Interviewer: Which surface of mouse interleukin-20 does this 78-residue minibinder cover?

The target sequence is: LKTLHLGSCVITANLQAIQKEFSEIRDSVQAEDTNIDIRILRTTESLKDIKSLDRCCFLRHLVRFYLDRVFKVYQTPDHHTLRKISSLANSFLIIKKDLSVCHSHMACHCGEEAMEKYNQILSHFIELELQAAVVKALGELGILLRWMEEML

The starting binder is: NKLEKKIKSVYKNLLGFEEEDIDFDFFLAKPAGLDSKKDLILFFYDTFKKFVETSPGSPSDENLAAAAEFLEGLVRSL

Predicted complex (target, then binder):
């Protein structure tokens, strides 16, 4: 277990388990992505580029984005992949819950810069056809997981 | 669905999840989706174990014990 530091918000996550589960589907999902010259998660290189106070809010929006727009929407006939995505989604639900606790304790400030960066990601996502956007965003999950790892 | 409502009540009232945090449609979108009662129970029991592992001190010990008793009882009923 690892502790993520998002300004005043501190959460515990099993990032190693999440990364392992994603690694089991990463190659097959990324092979499905035909828009290899486009990247959805490109508004920042690291959460460190975002003000410390805003990191919790930015991550909270991204976690909700993956749950609502990616994990829930992705479809495949491969039951093994769907089971792994369900497990990833379950792990993200726990992270979302922990971030909501930080928010209720006033430790999760939503500044203009954090919201603008998130809105740019959402804009990149909606510019693509839905199924293409979902496949690409799922294939990019490793970028989000690396950003979270840098907050350890 | 009566089982789903009971599980939702445990997560909401004992574990402190908000209603929007418990997406039963996603949990029920498992591969196959065919043995939904068994799969539902095992999935939420696994979710509970992950929650306890990663969210120390959040619910009271009394609430955790009550949630564990309920979910473990469901598993035993399989």
């Amino acid at each position: 277990l690892k502790t993520l530091h998002l300004g005043s918000c501190v959460i515990t996550a099993n990032l190693q388990a999440i990364q392992k589960e994603f690694s089991e589907i990463r190659d097959s999902v990324q092979a499905e992505d035909t828009n290899i010259d486009i990247r959805i998660l490109r508004t920042t290189e690291s959460l460190k580029d975002i003000k410390s106070l805003d990191r919790c809010c930015f991550l909270r929006h991204l976690v909700r984005f993956y749950l609502d727009r990616v994990f829930k929407v992705y479809q495949t006939p491969d039951h093994h992949t769907l089971r792994k995505i369900s497990s990833l989604a379950n792990s993200f639900l726990i992270i979302k819950k922990d971030l909501s606790v930080c928010h209720s304790h006033m430790a999760c400030h939503c500044g203009e810069e954090a919201m603008e960066k998130y809105n740019q990601i959402l804009s990149h996502f909606i510019e693509l056809e839905l199924q293409a956007a979902v496949v690409k965003a799922l294939g990019e999950l490793g970028i989000l997981l690396r950003w979270m790892e840098e907050m350890l | 669905n009566k089982l789903e409502k009971k599980i939702k009540s445990v997560y909401k009232n004992l574990l402190g999840f908000e209603e929007e945090d418990i997406d039963f449609d996603f949990f029920l979108a498992k591969p196959a989706g065919l043995d939904s009662k068994k799969d539902l129970i095992l999935f939420f029991y696994d979710t509970f174990k992950k929650f306890v592992e990663t969210s120390p001190g959040s619910p009271s010990d009394e609430n955790l014990a009550a949630a564990a008793e309920f979910l473990e009882g469901l598993v035993r009923s399989l």

Designer: A mostly helical face. The binder's second and third helices lie across target Phe71, Lys72 and the stretch from Ser86 to Lys97, where hydrophobic Leu93 and Ile94 sit among polar side chains. The third helix also reaches target Leu1 and Thr12. All structures and outcomes here are computed predictions, not laboratory measurements.

Interviewer: Each mutant is compared with the parent, the best design so far. What does F43T do in the third helix?

Designer: Computed binding holds steady, so the parent stays. Binder Phe43 rests against target Ser86 and Asn90, which threonine only grazes. The large ring appears dispensable.

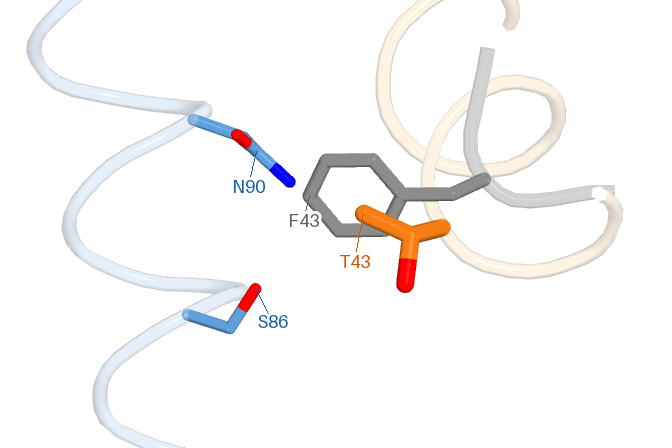
F43T beside target Ser86 and Asn90, with the old side chain gray, the new one orange and target residues blue. Dashes in these pictures mark polar contacts in a single prediction; some don't hold up in repeat predictions, and the text doesn't count them.

Interviewer: And F27L, in the second helix?

Designer: Predicted affinity is about the same, and the edit is not kept. Binder Phe27 lies against target Leu93, but the leucine cannot be placed reliably, so its contacts offer no explanation.

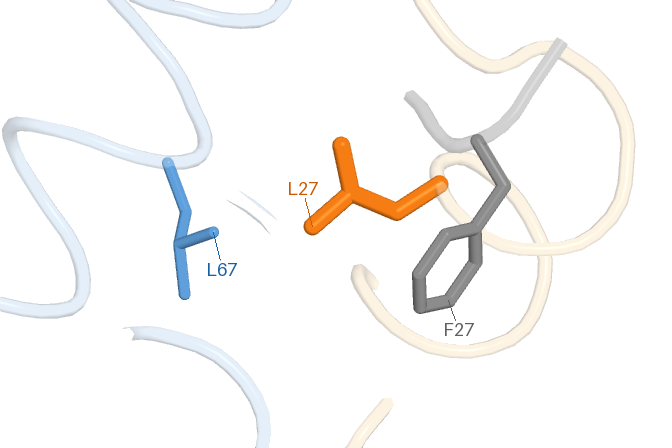
F27L near target Leu67, with the old binder laid onto the new pose.

Interviewer: What about F24L and P31K in the second helix, together with F43V?

Designer: This is a far better predicted binder and becomes the parent. Binder Phe24 has no stable contact, whereas Leu24 meets target Leu67 and Lys72. Binder Pro31 only skims target Leu82; Lys31 leans on it and hydrogen bonds to the backbone of target Lys72 and Tyr74. Binder Val43 just brushes target Asn90.

The pose shifts too, bringing binder Asp21 against target Leu93 and Lys96 while binder Phe26 loses much of its packing. Removing proline, which lacks a backbone hydrogen bond donor, may help the helix, but no single edit can take the credit.

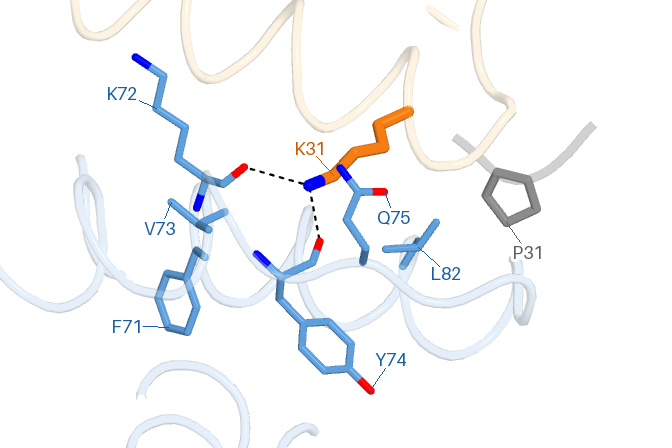
P31K with target Phe71 through Gln75 and Leu82, the old binder laid onto the new pose.

Interviewer: How does E53A fare, in the third helix?

Designer: It is expected to leave affinity unchanged. Binder Glu53 sits against target Leu1, and alanine nearly gives up that contact, which suggests it contributes little. The parent keeps glutamate.

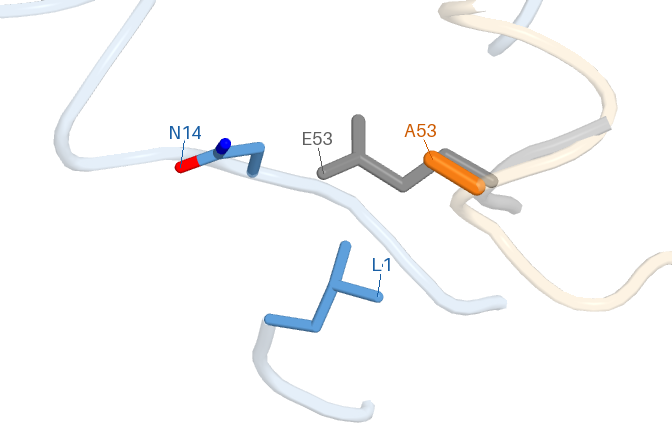
E53A with target Leu1 and Asn14.

Interviewer: And E53V at the same position?

Designer: Computed binding stays level, so it is not adopted. Valine maintains the contact with target Leu1 without a charge, so the acid seems unnecessary here.

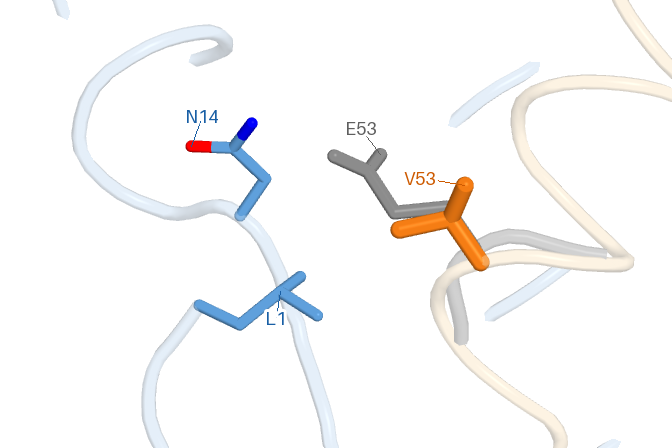
E53V with target Leu1 and Asn14.

Interviewer: What happens with D25Q, in the second helix?

Designer: It is expected to enhance affinity and is carried forward. Binder Asp25 touches target Leu93; glutamine keeps that contact and adds a hydrogen bond to target Asn90. A longer, neutral amide plausibly reaches the asparagine more easily and sits more comfortably than a charge beside leucine.

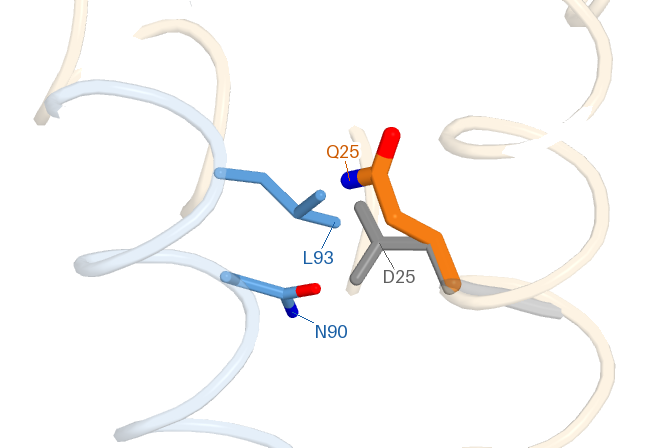
D25Q with target Asn90 and Leu93.

Interviewer: On that parent, what does K50Q do in the third helix?

Designer: It is an equally good predicted binder, and lysine stays. Binder Lys50 hydrogen bonds to target Ser87 and Ser91. Glutamine retains the Ser91 bond and settles against target Ile94, perhaps an even trade.

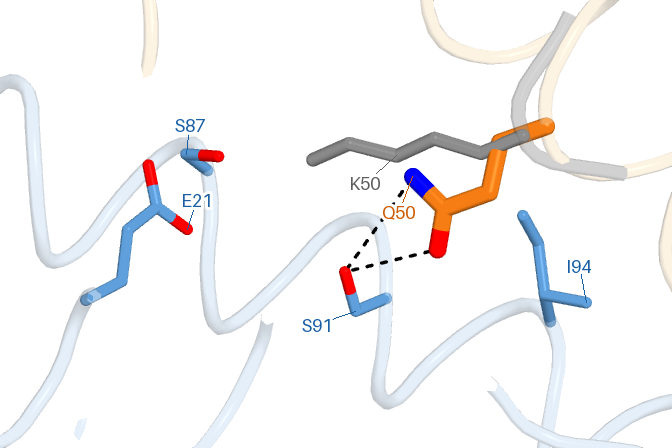
K50Q with target Glu21, Ser87, Ser91 and Ile94.

Interviewer: And L15D, in the first helix?

Designer: It is predicted to diminish binding and is dropped. Binder Leu15 makes only light side-chain contact with target Lys97, and aspartate merely grazes target Lys97 and Val101, so these contacts explain little. Replacing a helix-friendly hydrophobic residue with a short acid may unsettle the binder's own packing.

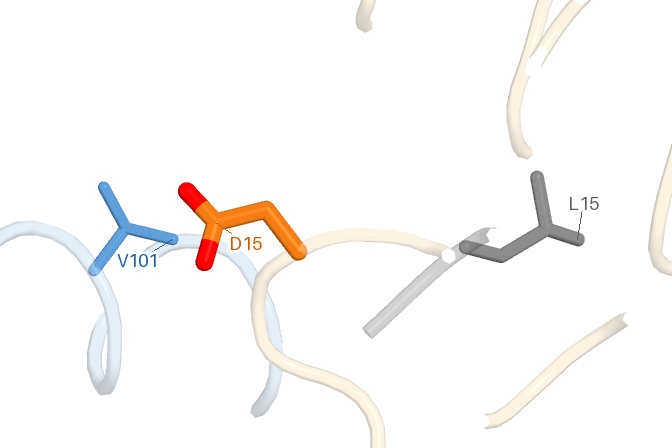
L15D near target Val101, with the old binder laid onto the new pose.

Interviewer: What about K50R?

Designer: Computed binding hardly moves, and the parent stands. Arginine preserves the hydrogen bonds to target Ser87 and Ser91 and adds a salt bridge to target Glu21. The cost of taking water away from both charges may offset their attraction.

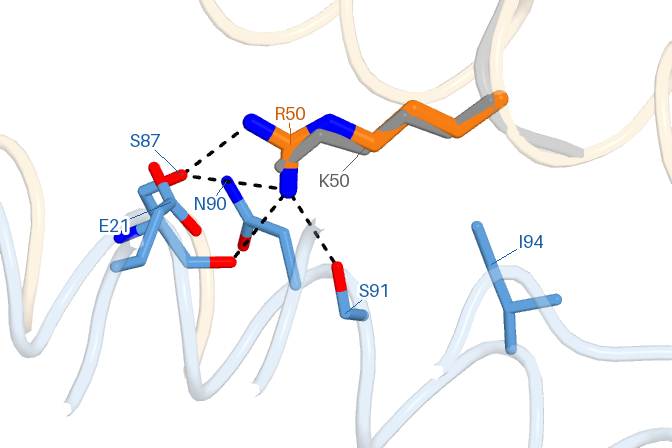
K50R with target Glu21, Ser87, Asn90, Ser91 and Ile94.

Interviewer: How does E53W compare?

Designer: It is a slightly poorer predicted binder and is set aside. Tryptophan still meets target Leu1, but neighboring binder Thr54 loses its contact with target Thr12. Since alanine and valine are tolerated, bulk is a likelier cause than the missing charge.

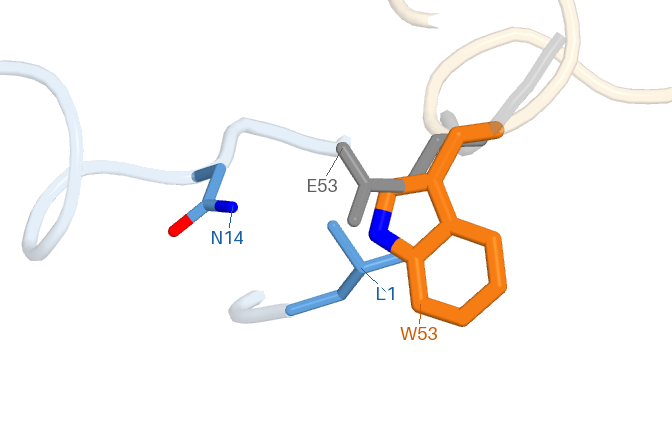
E53W with target Leu1 and Asn14.

Interviewer: And L34G, in the loop after the second helix?

Designer: Expected affinity is essentially unchanged, so leucine remains. Binder Leu34 lies against target Arg83, while glycine has no lasting contact. Salt bridges appearing elsewhere, including binder Glu20 with target Lys96, may compensate.

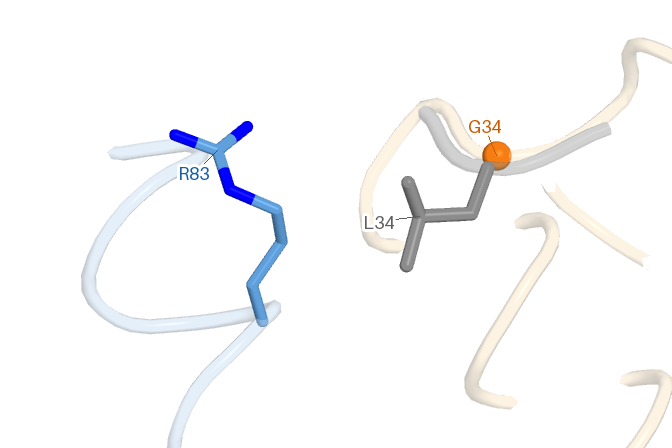
L34G with target Arg83.

Interviewer: What comes of L28F in the second helix, with T47I and T54S in the third?

Designer: Together they are predicted to leave binding as it is, and none is kept. Binder Leu28 contacts target Phe71 and Ser86, and phenylalanine extends this to target Lys72 and Ala89. Binder Ile47 stays against target Asn90 but lacks threonine's hydrogen bond. At binder position 54, packing against target Thr12 gives way to a backbone hydrogen bond. Gains and losses may cancel.

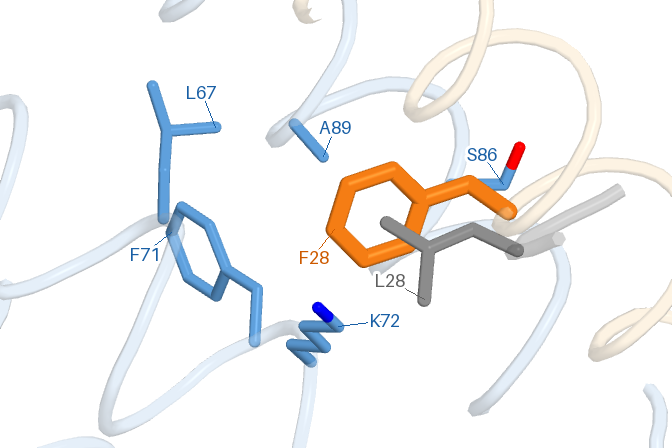
L28F with target Leu67, Phe71, Lys72, Ser86 and Ala89.

Interviewer: And T47V and T54S with P59V, in the loop after the third helix?

Designer: Computed binding is comparable to the parent's, which remains the reference. Binder Val47 touches target Asn90 without the hydrogen bond, and binder Ser54 again bonds to target Thr12 through its backbone. Neither proline nor valine at binder position 59 engages the target consistently here.

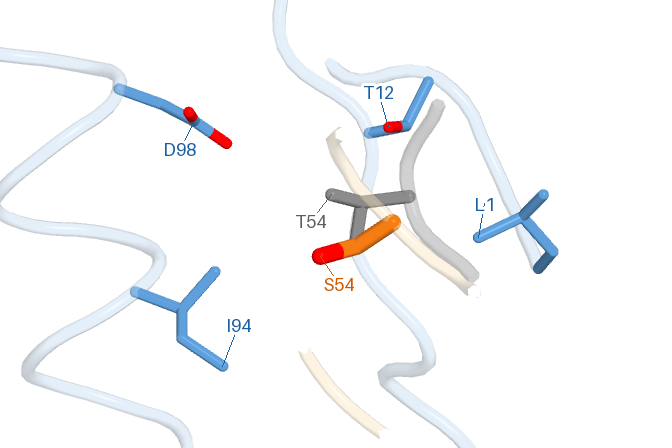
T54S with target Leu1, Thr12, Ile94 and Asp98.

Interviewer: What does P59V do alone?

Designer: It is predicted to stabilize the complex slightly, and this mutant becomes the parent. Valine just reaches target Lys97, where proline has no steady partner. Elsewhere, binder Phe17 gains contact with target Leu93, binder Gln25 with target Asn90, and binder Glu53 with target Asn14. Freeing the loop from proline's constraint may let the interface settle, though the benefit does not show alongside T47V and T54S.

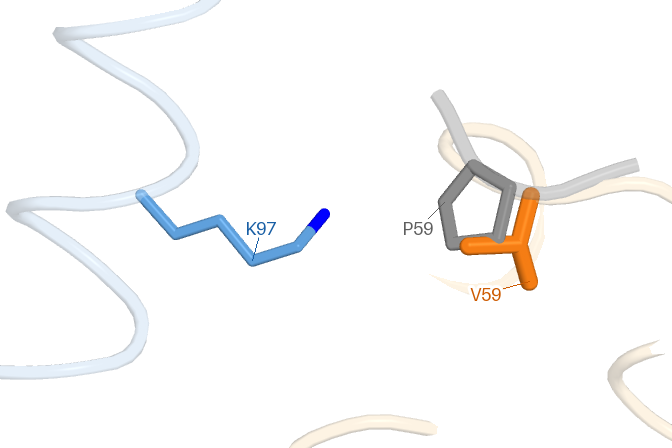
P59V with target Lys97.

Interviewer: How does K50R behave on this parent?

Designer: Predicted affinity is again unmoved, and lysine is retained. Arginine keeps the serine bonds and bridges to target Glu21, but the contacts that accompany P59V disappear.

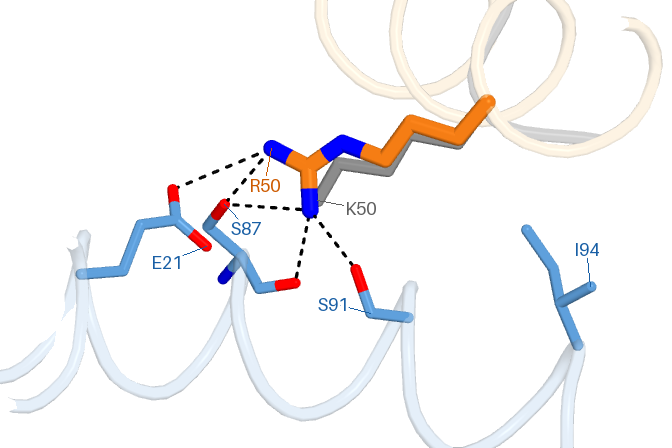
K50R with target Glu21, Ser87, Ser91 and Ile94.

Interviewer: What about L24F, with T54M and S58W in the third helix?

Designer: Computed binding goes down, so these edits are discarded. Each larger side chain actually touches more: binder Phe24 adds target Leu93, and binder Trp58 replaces serine's faint contacts with packing against target Lys97 and Val101 and a hydrogen bond to target Asp98. The exception is binder Met54, which swaps target Ala13 for Ile94.

Meanwhile, target Lys97 loses its hydrogen bond to the backbone of binder Leu15, and binder Phe17 leaves target Leu93 and Lys97. The added bulk may displace useful contacts, but the blame cannot be assigned to one edit.

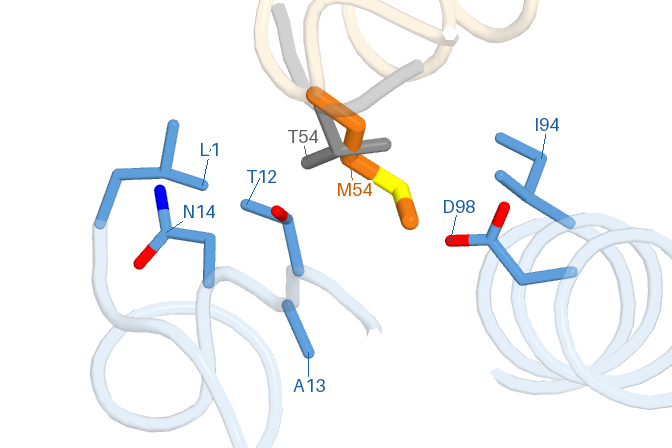
T54M with target Leu1, Thr12, Ala13, Asn14, Ile94 and Asp98.

Interviewer: And K50T?

Designer: It is a similar predicted binder and is not taken up. Threonine gives up lysine's hydrogen bonds to target Ser87 and Ser91 and rests against target Ile94. With glutamine and arginine also tolerated, this position seems to accept either polar bonds or modest packing.

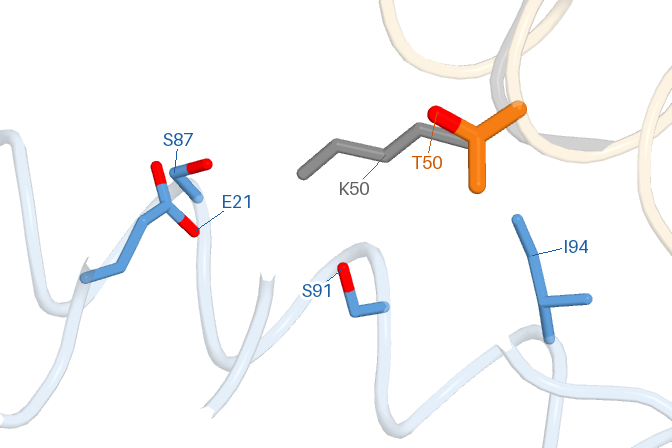
K50T with target Glu21, Ser87, Ser91 and Ile94.

Interviewer: What does T54A do?

Designer: No real change in affinity is expected, so threonine stays. Binder Thr54 lies against target Thr12 and Ala13, whereas alanine bonds to Thr12 through its backbone. That bond needs no particular side chain, which may explain why a small residue suffices.

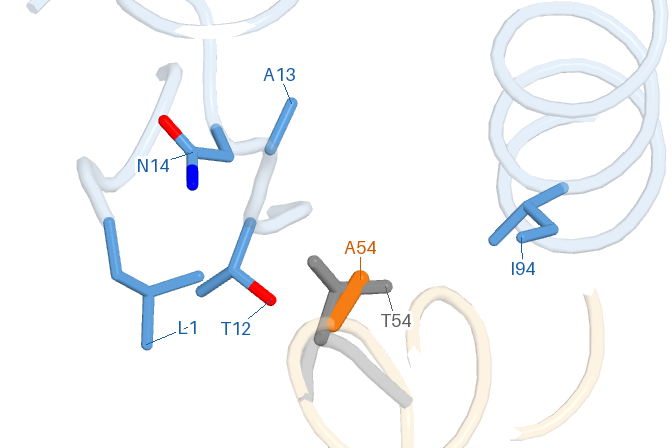
T54A with target Leu1, Thr12, Ala13, Asn14 and Ile94.

Interviewer: And K31L?

Designer: Computed binding is much the same, and the parent is unchanged. Leucine keeps the contact with target Leu82 but loses lysine's hydrogen bonds to the backbone of target Lys72 and Tyr74. Those bonds therefore look optional; a helix-compatible side chain reaching Leu82 may be enough.

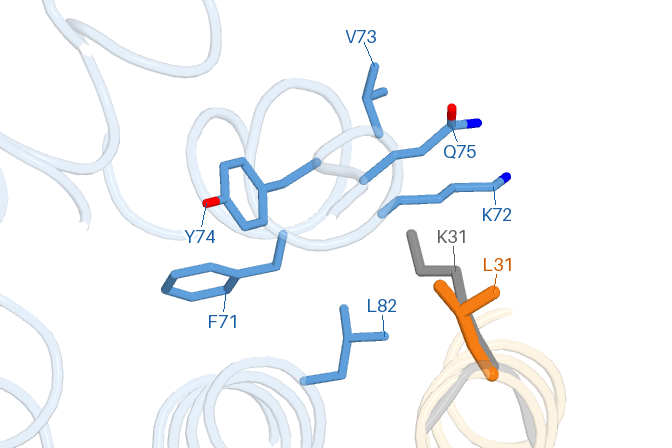
K31L with target Phe71 through Gln75 and Leu82.

Interviewer: Which design ranks highest overall?

Designer: The one carrying F24L, D25Q, P31K, F43V and P59V. It is a far better predicted binder than the start, with a confidently modelled interface.

Its sequence is: NKLEKKIKSVYKNLLGFEEEDIDLQFFLAKKAGLDSKKDLILVFYDTFKKFVETSPGSVSDENLAAAAEFLEGLVRSL

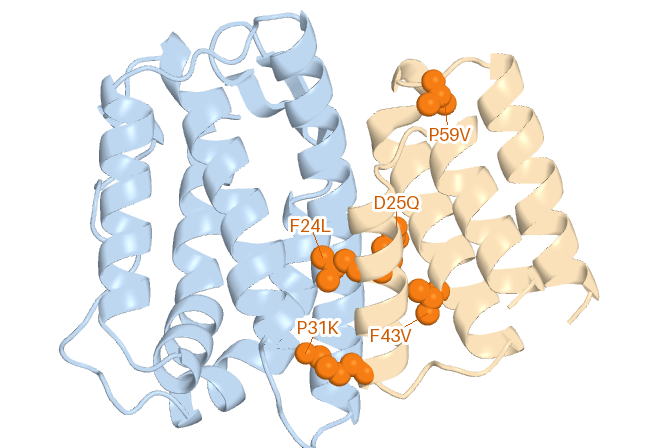
The whole final complex, with the target pale blue, the binder pale orange and side chains that differ from the start as orange spheres.

Interviewer: So what does this target want from a binder?

Designer: The predictions favor a second helix that presents nonpolar side chains, with binder Leu24 and Leu28 covering target Leu67, Phe71 and Lys72, and lysine or leucine at binder position 31 reaching target Leu82. The largest gain comes with leucine at 24, lysine replacing proline at 31 and valine at 43 together. The clearest gain from a single edit is glutamine over aspartate at binder position 25, beside target Asn90 and Leu93, although its hydrogen bond vanishes in the T54A and K31L mutants without a predicted penalty.

Binder Phe17 and Phe51 supply aromatic cover for the patch around target Ile94 and Lys97, and binder Asp21 pairs with target Lys96, though no mutant tests those side chains directly. Binder Thr47 meets target Asn90, and valine is slightly preferred to proline at binder position 59.

Binder positions 50, 53 and 54 tolerate smaller side chains, and an extra salt bridge from position 50 brings no predicted benefit. The predictions argue against aspartate in place of binder Leu15, mildly against tryptophan at 53, and against enlarging 24, 54 and 58 together.